# Fitting an antibody to a charged, partly greasy site on SdhE

How can one antibody accommodate positive charge, negative charge and exposed hydrocarbon side by side? This site on the FAD assembly factor SdhE, from Gammaproteobacteria, poses that problem. Its helices mix nonpolar side chains with arginines and acids, and an adjoining loop alternates in charge. Covering nonpolar surface is generally favorable, but polar groups stripped of water need new partners.

Target sequence: MSDIGAIELKRLRWRCRRGMRELDQLMERFLDRAFAAASDEDRALFLKVLDTEDDILWRWCMGRERPEDPALAGFVDRLLSLPP

Starting antibody Fv: VH: QVQLVQSGAEVKKPGASVKVSCKASGYTFTHGAMNWVRQAPGQGLEWMGEIFVALGIAYYDEKFQGRVTMTRDTSISTAYMELSRLRSDDTAVYYCARLVNTDDDNKAYWGQGTTVTVSS VL: DIQMTQSPSFLSASVGDRVTITCRASQSVSSYLAWYQQKPEKAPKRLIYKASSLESGVPSRFSGSGSGTEFTLTISSLQPEDFATYYCQQDGSIRITFGQGTKLEIK

All structures and binding outcomes here are a computer model's predictions, not measurements.

Antibody residues carry a chain label, VH (heavy) or VL (light), and numbered residues without one belong to SdhE. Numbering is sequential along each chain. Each round mutates the current lead, initially the starting design, and mutations carry forward only when the variant takes over as lead.

## Round 1

Q: VH Gly32 grazes Cys61, Met62 and Gly63, while VL Tyr32 lies against Arg59 and Glu65 and hydrogen-bonds to the latter. VH G32Q + VL Y32D would impair predicted recognition of the target. True?

A: True, predicted recognition is severely impaired. No reliable binding arrangement emerges, so there are no new contacts to inspect. Glutamine may crowd a tight spot, or aspartate may repel Glu65.

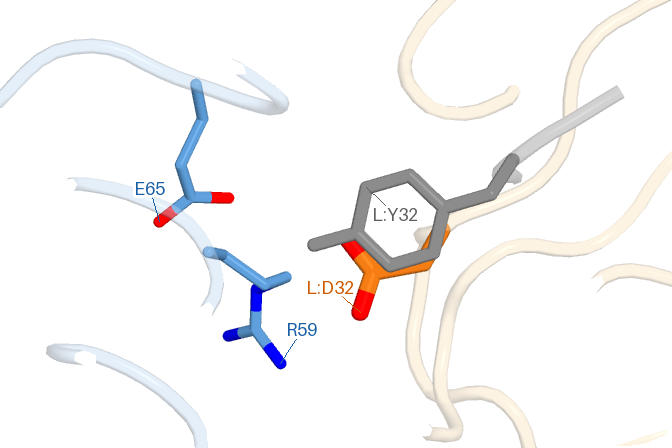
VL Y32D beside Arg59 and Glu65, with the old side chain gray, the new one orange and target residues blue. Each close-up shows one of several predicted models, with close polar atoms joined by dashes; a bond that most other predictions lack is treated as absent in the text.

## Round 2

Q: VH Leu55 rests against Glu22, Gln25 and Leu26, and VL Tyr32 against Arg59 and Glu65. What would you expect from VH L55Y + VL Y32W?

A: Expect predicted binding to be much weaker. The model cannot place the antibody with confidence. Both side chains grow, so crowding at either position is plausible.

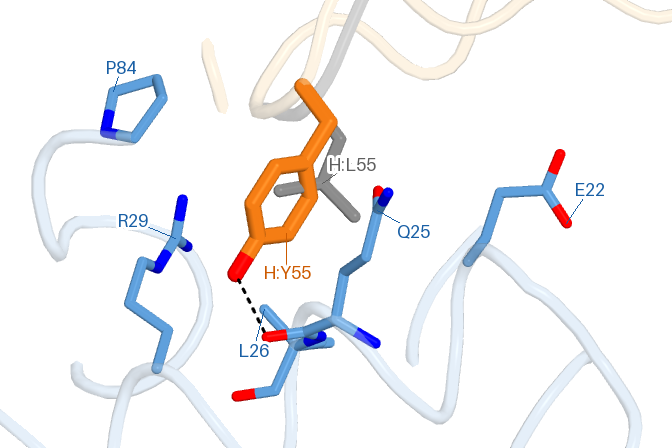
VH L55Y with Glu22, Gln25, Leu26, Arg29 and Pro84.

## Round 3

Q: VL Tyr32 contacts Arg59 and Glu65, and VL Ser93 makes a backbone hydrogen bond with Arg64. If the binder carried VL Y32R + VL S93N, would its modelled binding get stronger?

A: No, it is predicted to weaken sharply. The complex is too uncertain to interpret, though an added arginine near Arg59 could bring repulsion.

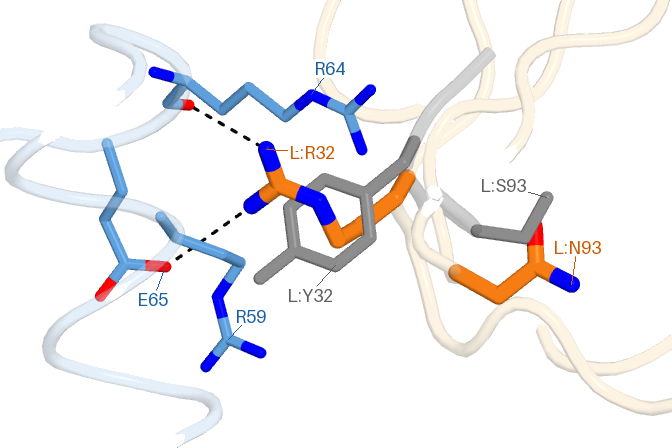
VL Y32R + VL S93N with Arg59, Arg64 and Glu65.

## Round 4

Q: VL Tyr32 spans Arg59 and Glu65, while VL Ile96 leans on Arg64. Would the VL Y32T + VL I96L variant be expected to bind less well than the current lead?

A: Yes, weaker binding is predicted. VL Leu96 still meets Arg64, but VL Thr32 only brushes Arg59 and loses Glu65. Elsewhere, VH Glu50 gains contact with Met62, and VH Asn101 forms a backbone hydrogen bond with Gly63. These gains apparently fall short, perhaps because threonine replaces neither the ring's packing nor its hydrogen bond.

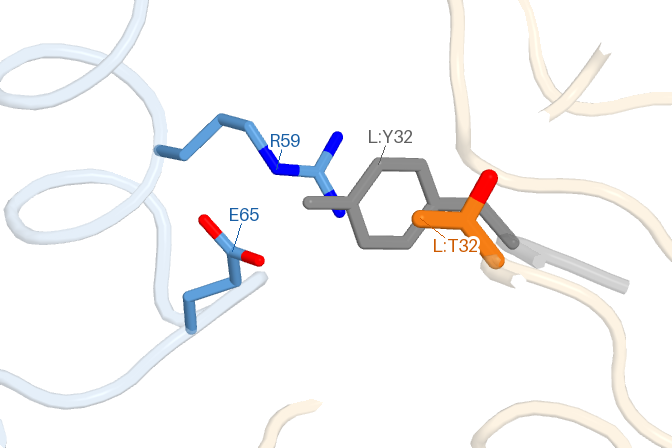
VL Y32T with Arg59 and Glu65.

## Round 5

Q: VL Asp91 forms a salt bridge with Arg59, rests on Arg64 and makes backbone hydrogen bonds with both. VL Tyr32 touches Arg59 and Glu65. VL Y32E + VL D91Q would impair predicted recognition. True?

A: True, computed recognition falls steeply, leaving no trustworthy complex. Glutamine removes the charge that paired with Arg59, and the new glutamate may sit unfavorably near Glu65. Either could be responsible.

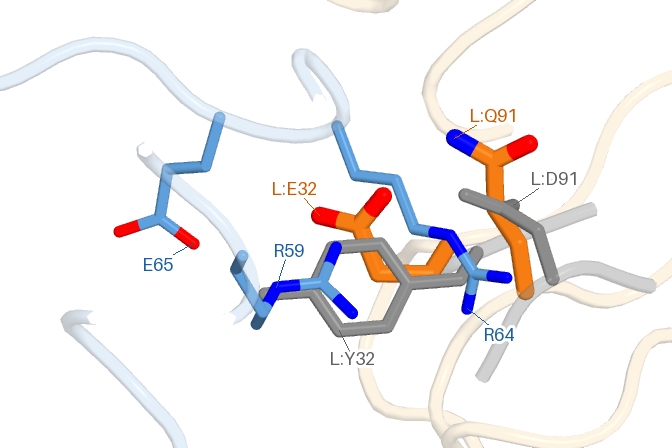
VL Y32E + VL D91Q with Arg59, Arg64 and Glu65.

## Round 6

Q: VH Ala33 just reaches Met62, and VH Ile57 lies along Arg21 and Glu22. What would you expect if VH A33G + VH I57L were applied?

A: Expect predicted binding to strengthen. This variant becomes the current lead.

VH Gly33 makes a backbone-to-backbone hydrogen bond with Met62, while VH Leu57 keeps the same neighbors. VH Ala58 adds a backbone hydrogen bond to Arg21, and the VH Glu50 and VH Asn101 contacts seen in round 4 appear again. Removing alanine's methyl group may let the backbones approach more closely, although the two mutations are not tested separately.

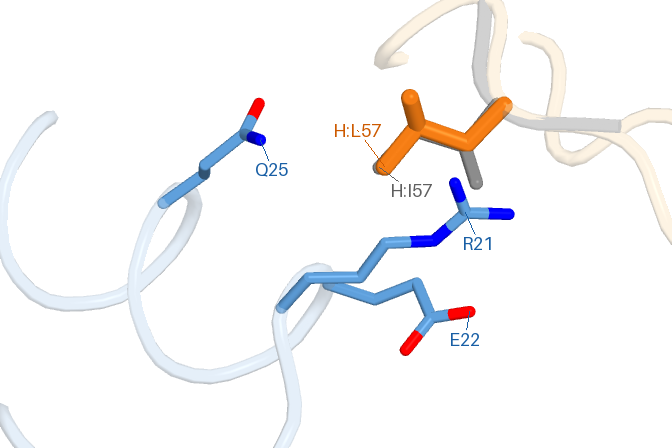
VH I57L with Arg21, Glu22 and Gln25.

## Round 7

Q: VH Phe52 nestles among Glu22, Leu26, Cys61, Met62 and Leu80, and VL Ser93 has its backbone hydrogen bond with Arg64. With VH F52Y + VL S93T, would predicted binding get stronger?

A: No, modelled binding would be far weaker, and no dependable arrangement is found. Tyrosine's hydroxyl may lack room or a partner in this largely nonpolar patch. Threonine's branching could also disturb the VL loop.

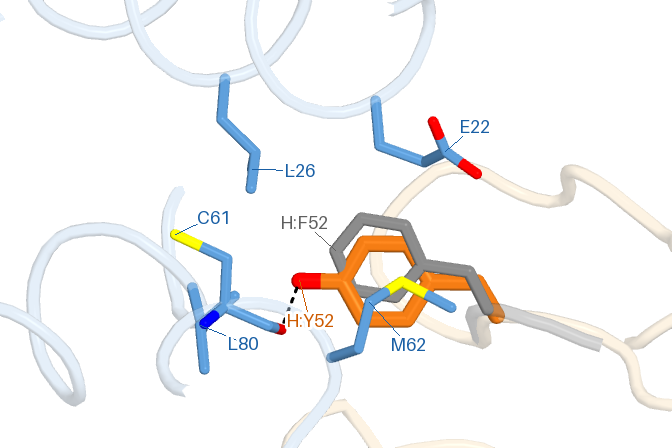
VH F52Y with Glu22, Leu26, Cys61, Met62 and Leu80.

## Round 8

Q: VH Glu50 touches Met62 and forms a salt bridge with Arg64, while VH Phe52 occupies the patch just described. Would the VH E50H + VH F52V variant be expected to bind less well than the current lead?

A: Yes, weaker binding is predicted. VH His50 settles against Trp58 and Met62 without the salt bridge, VH Val52 reaches only Glu22 and Met62, and VH Ala58 loses its bond to Arg21. Short, branched valine may fill the patch poorly, but histidine's share of the loss is unknown.

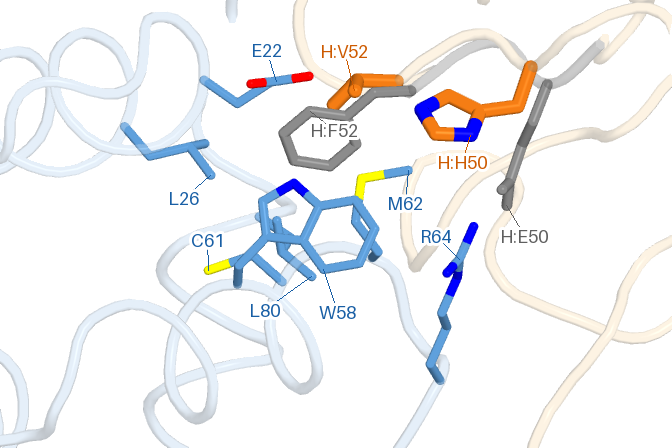
VH E50H + VH F52V with Glu22, Leu26, Trp58, Cys61, Met62, Arg64 and Leu80.

## Round 9

Q: VH Phe52 covers the patch around Met62. VH Asn101 hydrogen-bonds to the backbones of Gly63 and Arg64. VH F52M + VH N101I would impair modelled recognition. True?

A: Not true; recognition is predicted to improve, and both mutations join the current lead.

VH Met52 contacts Glu22, Leu26, Cys61 and Met62, though not Leu80. VH Ile101 keeps the backbone bond with Gly63 and gives up the one to Arg64, while VH Tyr59 gains contact with Met62. Flexible, nonpolar methionine may mold to the patch, but the contacts alone do not explain the gain.

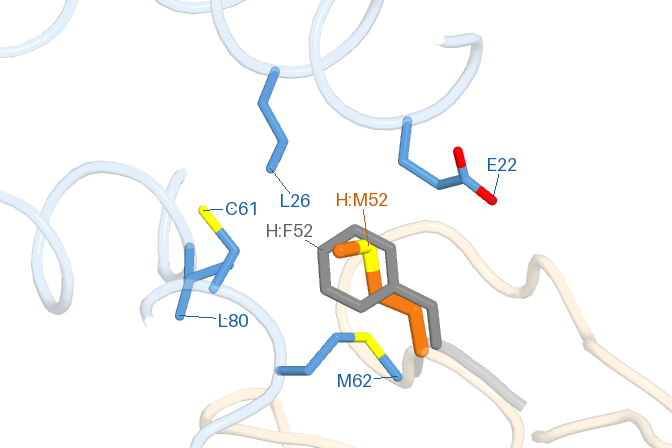
VH F52M with Glu22, Leu26, Cys61, Met62 and Leu80.

## Round 10

Q: VH Thr102 now only skims Arg66, and VL Tyr32 still engages Arg59 and Glu65. What would you expect from VH T102D + VL Y32L?

A: Expect computed binding to weaken. VH Asp102 forms no salt bridge with Arg66, and VL Leu32 keeps Arg59 but loses Glu65. VH Tyr59 loses its Met62 contact and a hydrogen bond to Trp58, and VL Asp91 no longer rests on Arg64. VH Leu55 does gain Arg29, and VL Ile94 gains Met20. The new leucine's lack of a hydrogen-bonding side chain may contribute to the decline.

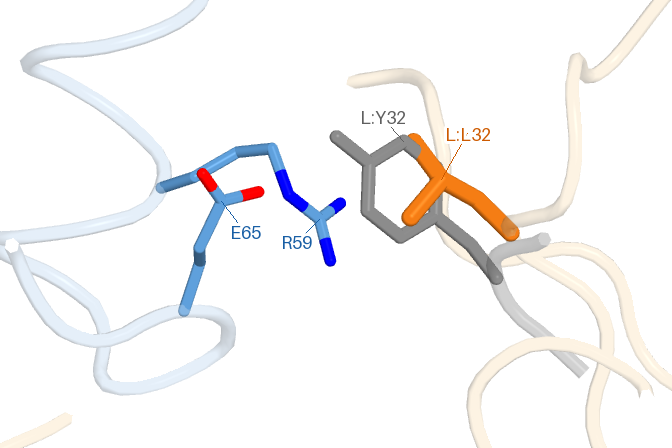
VL Y32L with Arg59 and Glu65.

## Round 11

Q: VH His31 lies against Asp77 and hydrogen-bonds to its backbone and to Ser81. VL Tyr32 holds Arg59 and Glu65. If the binder carried VH H31A + VL Y32D, would its predicted binding get stronger?

A: No, it is computed to weaken greatly. VH Ala31 makes no lasting contact. VL Asp32 forms a salt bridge with Arg59 but sits near the like-charged Glu65, while VL Lys50 pairs with Glu65 but approaches Arg59. Each attraction thus seems to bring a repulsion, on top of the lost histidine bonds.

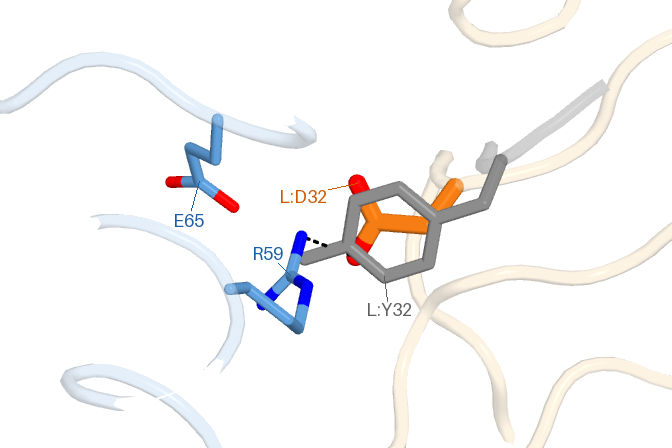
VL Y32D with Arg59 and Glu65.

## Round 12

Q: VH Glu50 contacts Met62 and pairs with the charge of Arg64, and VH Val100 rests on Gly63. Would the VH E50S + VH V100H variant be expected to bind less well than the current lead?

A: No, comparable binding is predicted, and the lead stays. VH Ser50 hardly reaches Met62 or Arg64, while VH His100 still covers Gly63. The salt bridge appears dispensable, perhaps because it only just repays the cost of shedding water, unless histidine is compensating.

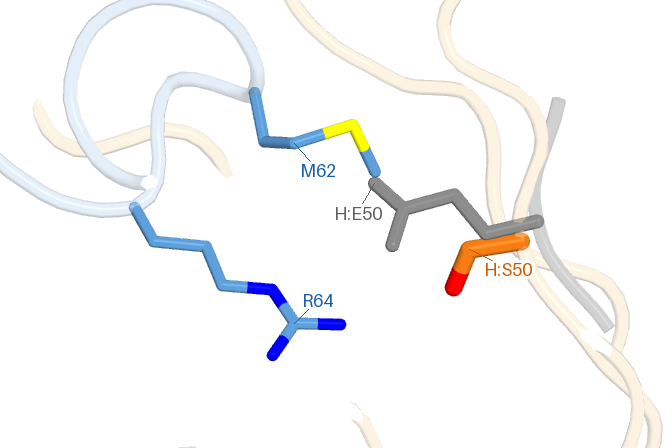
VH E50S with Met62 and Arg64.

## Round 13

Q: VH Leu57 lies along Arg21 and Glu22, and VL Gly92 grazes Arg59. VH L57I + VL G92K would impair computed recognition. True?

A: Not true; predicted recognition improves, making this the current lead. VH Ile57, the starting residue again, keeps the same partners, and VL Lys92 still only grazes Arg59. The contacts offer no explanation. Replacing glycine might stiffen the VL loop, but that is conjecture.

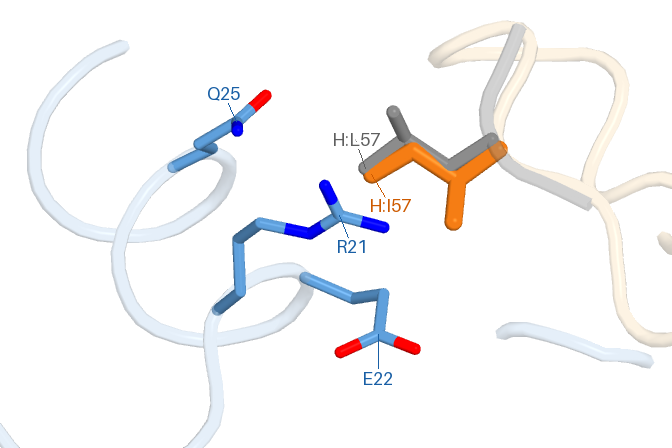
VH L57I with Arg21, Glu22 and Gln25.

## Round 14

Q: VH Tyr59 presses against Glu22, Trp58 and Met62, hydrogen-bonding to the first two. VH Ile101 shares a backbone bond with Gly63. What would you expect from VH Y59L + VH I101W?

A: Expect predicted binding to be far weaker. VH Leu59 merely brushes Glu22, and VH Trp101 lies on Arg64 without the Gly63 bond. VH Asp103 loses a salt bridge with Arg66, and VH Leu55 trades Glu22 for Arg29. New contacts from VH Met52 to Trp58 and VL Lys92 to Arg59 probably cannot offset the lost polar bonds.

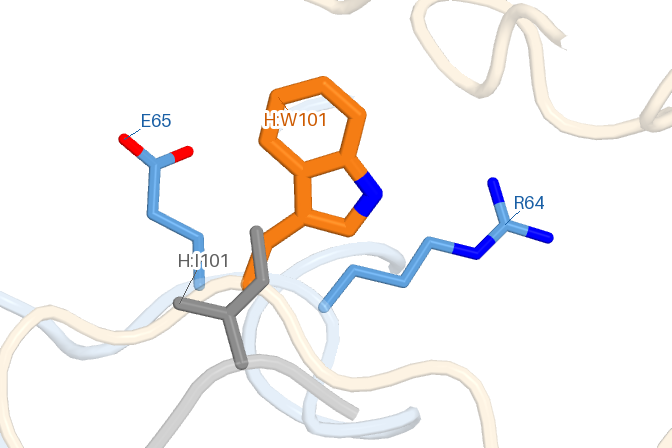
VH I101W with Arg64 and Glu65, the old binder laid onto the new pose.

## Round 15

Q: VH Ala54 touches Leu80, and VL Ile96 touches Arg64. With VH A54W + VL I96Y, would modelled binding get stronger?

A: No, it is predicted to weaken instead. VH Trp54 spreads over Gln25, Leu26, Arg29, Leu80 and Pro84 and hydrogen-bonds to the backbones of Leu80 and Leu82. VL Tyr96 adds a hydrogen bond to Arg64. Despite these and other gains, packing is lost between VH Leu55 and Leu26, VH Tyr59 and Glu22, and VH Asp103 and Arg66. The larger rings may displace neighbors that fitted well.

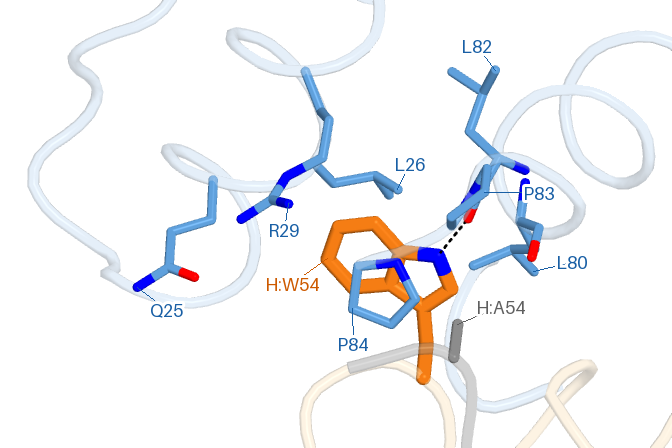
VH A54W with Gln25, Leu26, Arg29, Leu80, Leu82, Pro83 and Pro84.

## Round 16

Q: VH Val100 rests on Gly63, while VL Tyr32 covers Arg59 and hydrogen-bonds to Glu65. Would the VH V100I + VL Y32N variant be expected to bind less well than the current lead?

A: No, similar binding is predicted, so the lead is unchanged. VH Ile100 keeps Gly63, VL Asn32 hydrogen-bonds to Arg59, and VL Lys92 adds a backbone bond to that arginine. These bonds may make up for the ring without adding charge near Glu65.

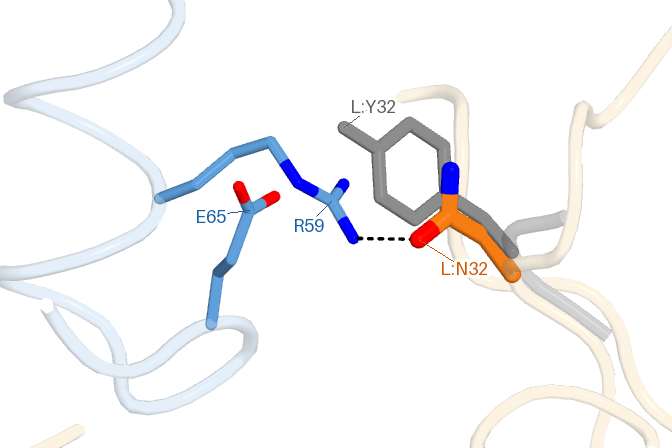
VL Y32N with Arg59 and Glu65.

## The best design

The round 13 variant ranks highest, with predicted binding far better than the start. It differs from the start by VH A33G + VH F52M + VH N101I + VL G92K.

Final sequence: VH: QVQLVQSGAEVKKPGASVKVSCKASGYTFTHGGMNWVRQAPGQGLEWMGEIMVALGIAYYDEKFQGRVTMTRDTSISTAYMELSRLRSDDTAVYYCARLVITDDDNKAYWGQGTTVTVSS VL: DIQMTQSPSFLSASVGDRVTITCRASQSVSSYLAWYQQKPEKAPKRLIYKASSLESGVPSRFSGSGSGTEFTLTISSLQPEDFATYYCQQDKSIRITFGQGTKLEIK

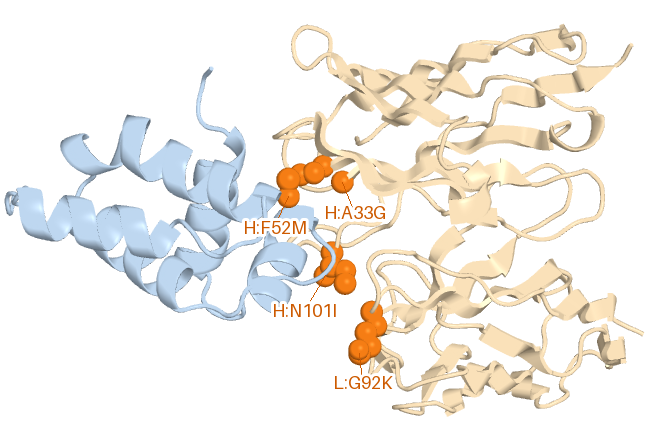
The whole final complex, with SdhE pale blue, the antibody pale orange and side chains that differ from the start as orange spheres.

## What SdhE wants from a binder

Because the mutations come in pairs, preferences at single positions remain inferences.

On the helices, the predictions favor moderately sized nonpolar side chains: VH Met52 against Glu22 and Met62, flanked by VH Leu55 and VH Ile57, with small VH Ala54 at Leu80. They also favor rings that both pack and hydrogen-bond, namely VH Tyr59 at Glu22 and Trp58, and VH His31 at Asp77 and Ser81.

Around the loop, they favor close backbone pairing, with tiny VH Gly33 at Met62 and VH Ile101 at Gly63. VL Asp91, VL Ser93 and VL Ile94 make backbone bonds with Arg64, which also rests against VL Ile96. Acids at VL Asp91 and VH Asp103 pair with Arg59 and Arg66 respectively, whereas VH Glu50 and VH Val100 look more tolerant of change. At VL position 32, neutral hydrogen-bonding tyrosine or asparagine fares best, though the threonine and tryptophan variants suggest that fit matters too.

The predictions discourage charge at VL position 32, tyrosine or valine at VH position 52, removal of the VH His31 or VH Tyr59 hydrogen bonds, and bulky rings that gain contacts at their neighbors' expense.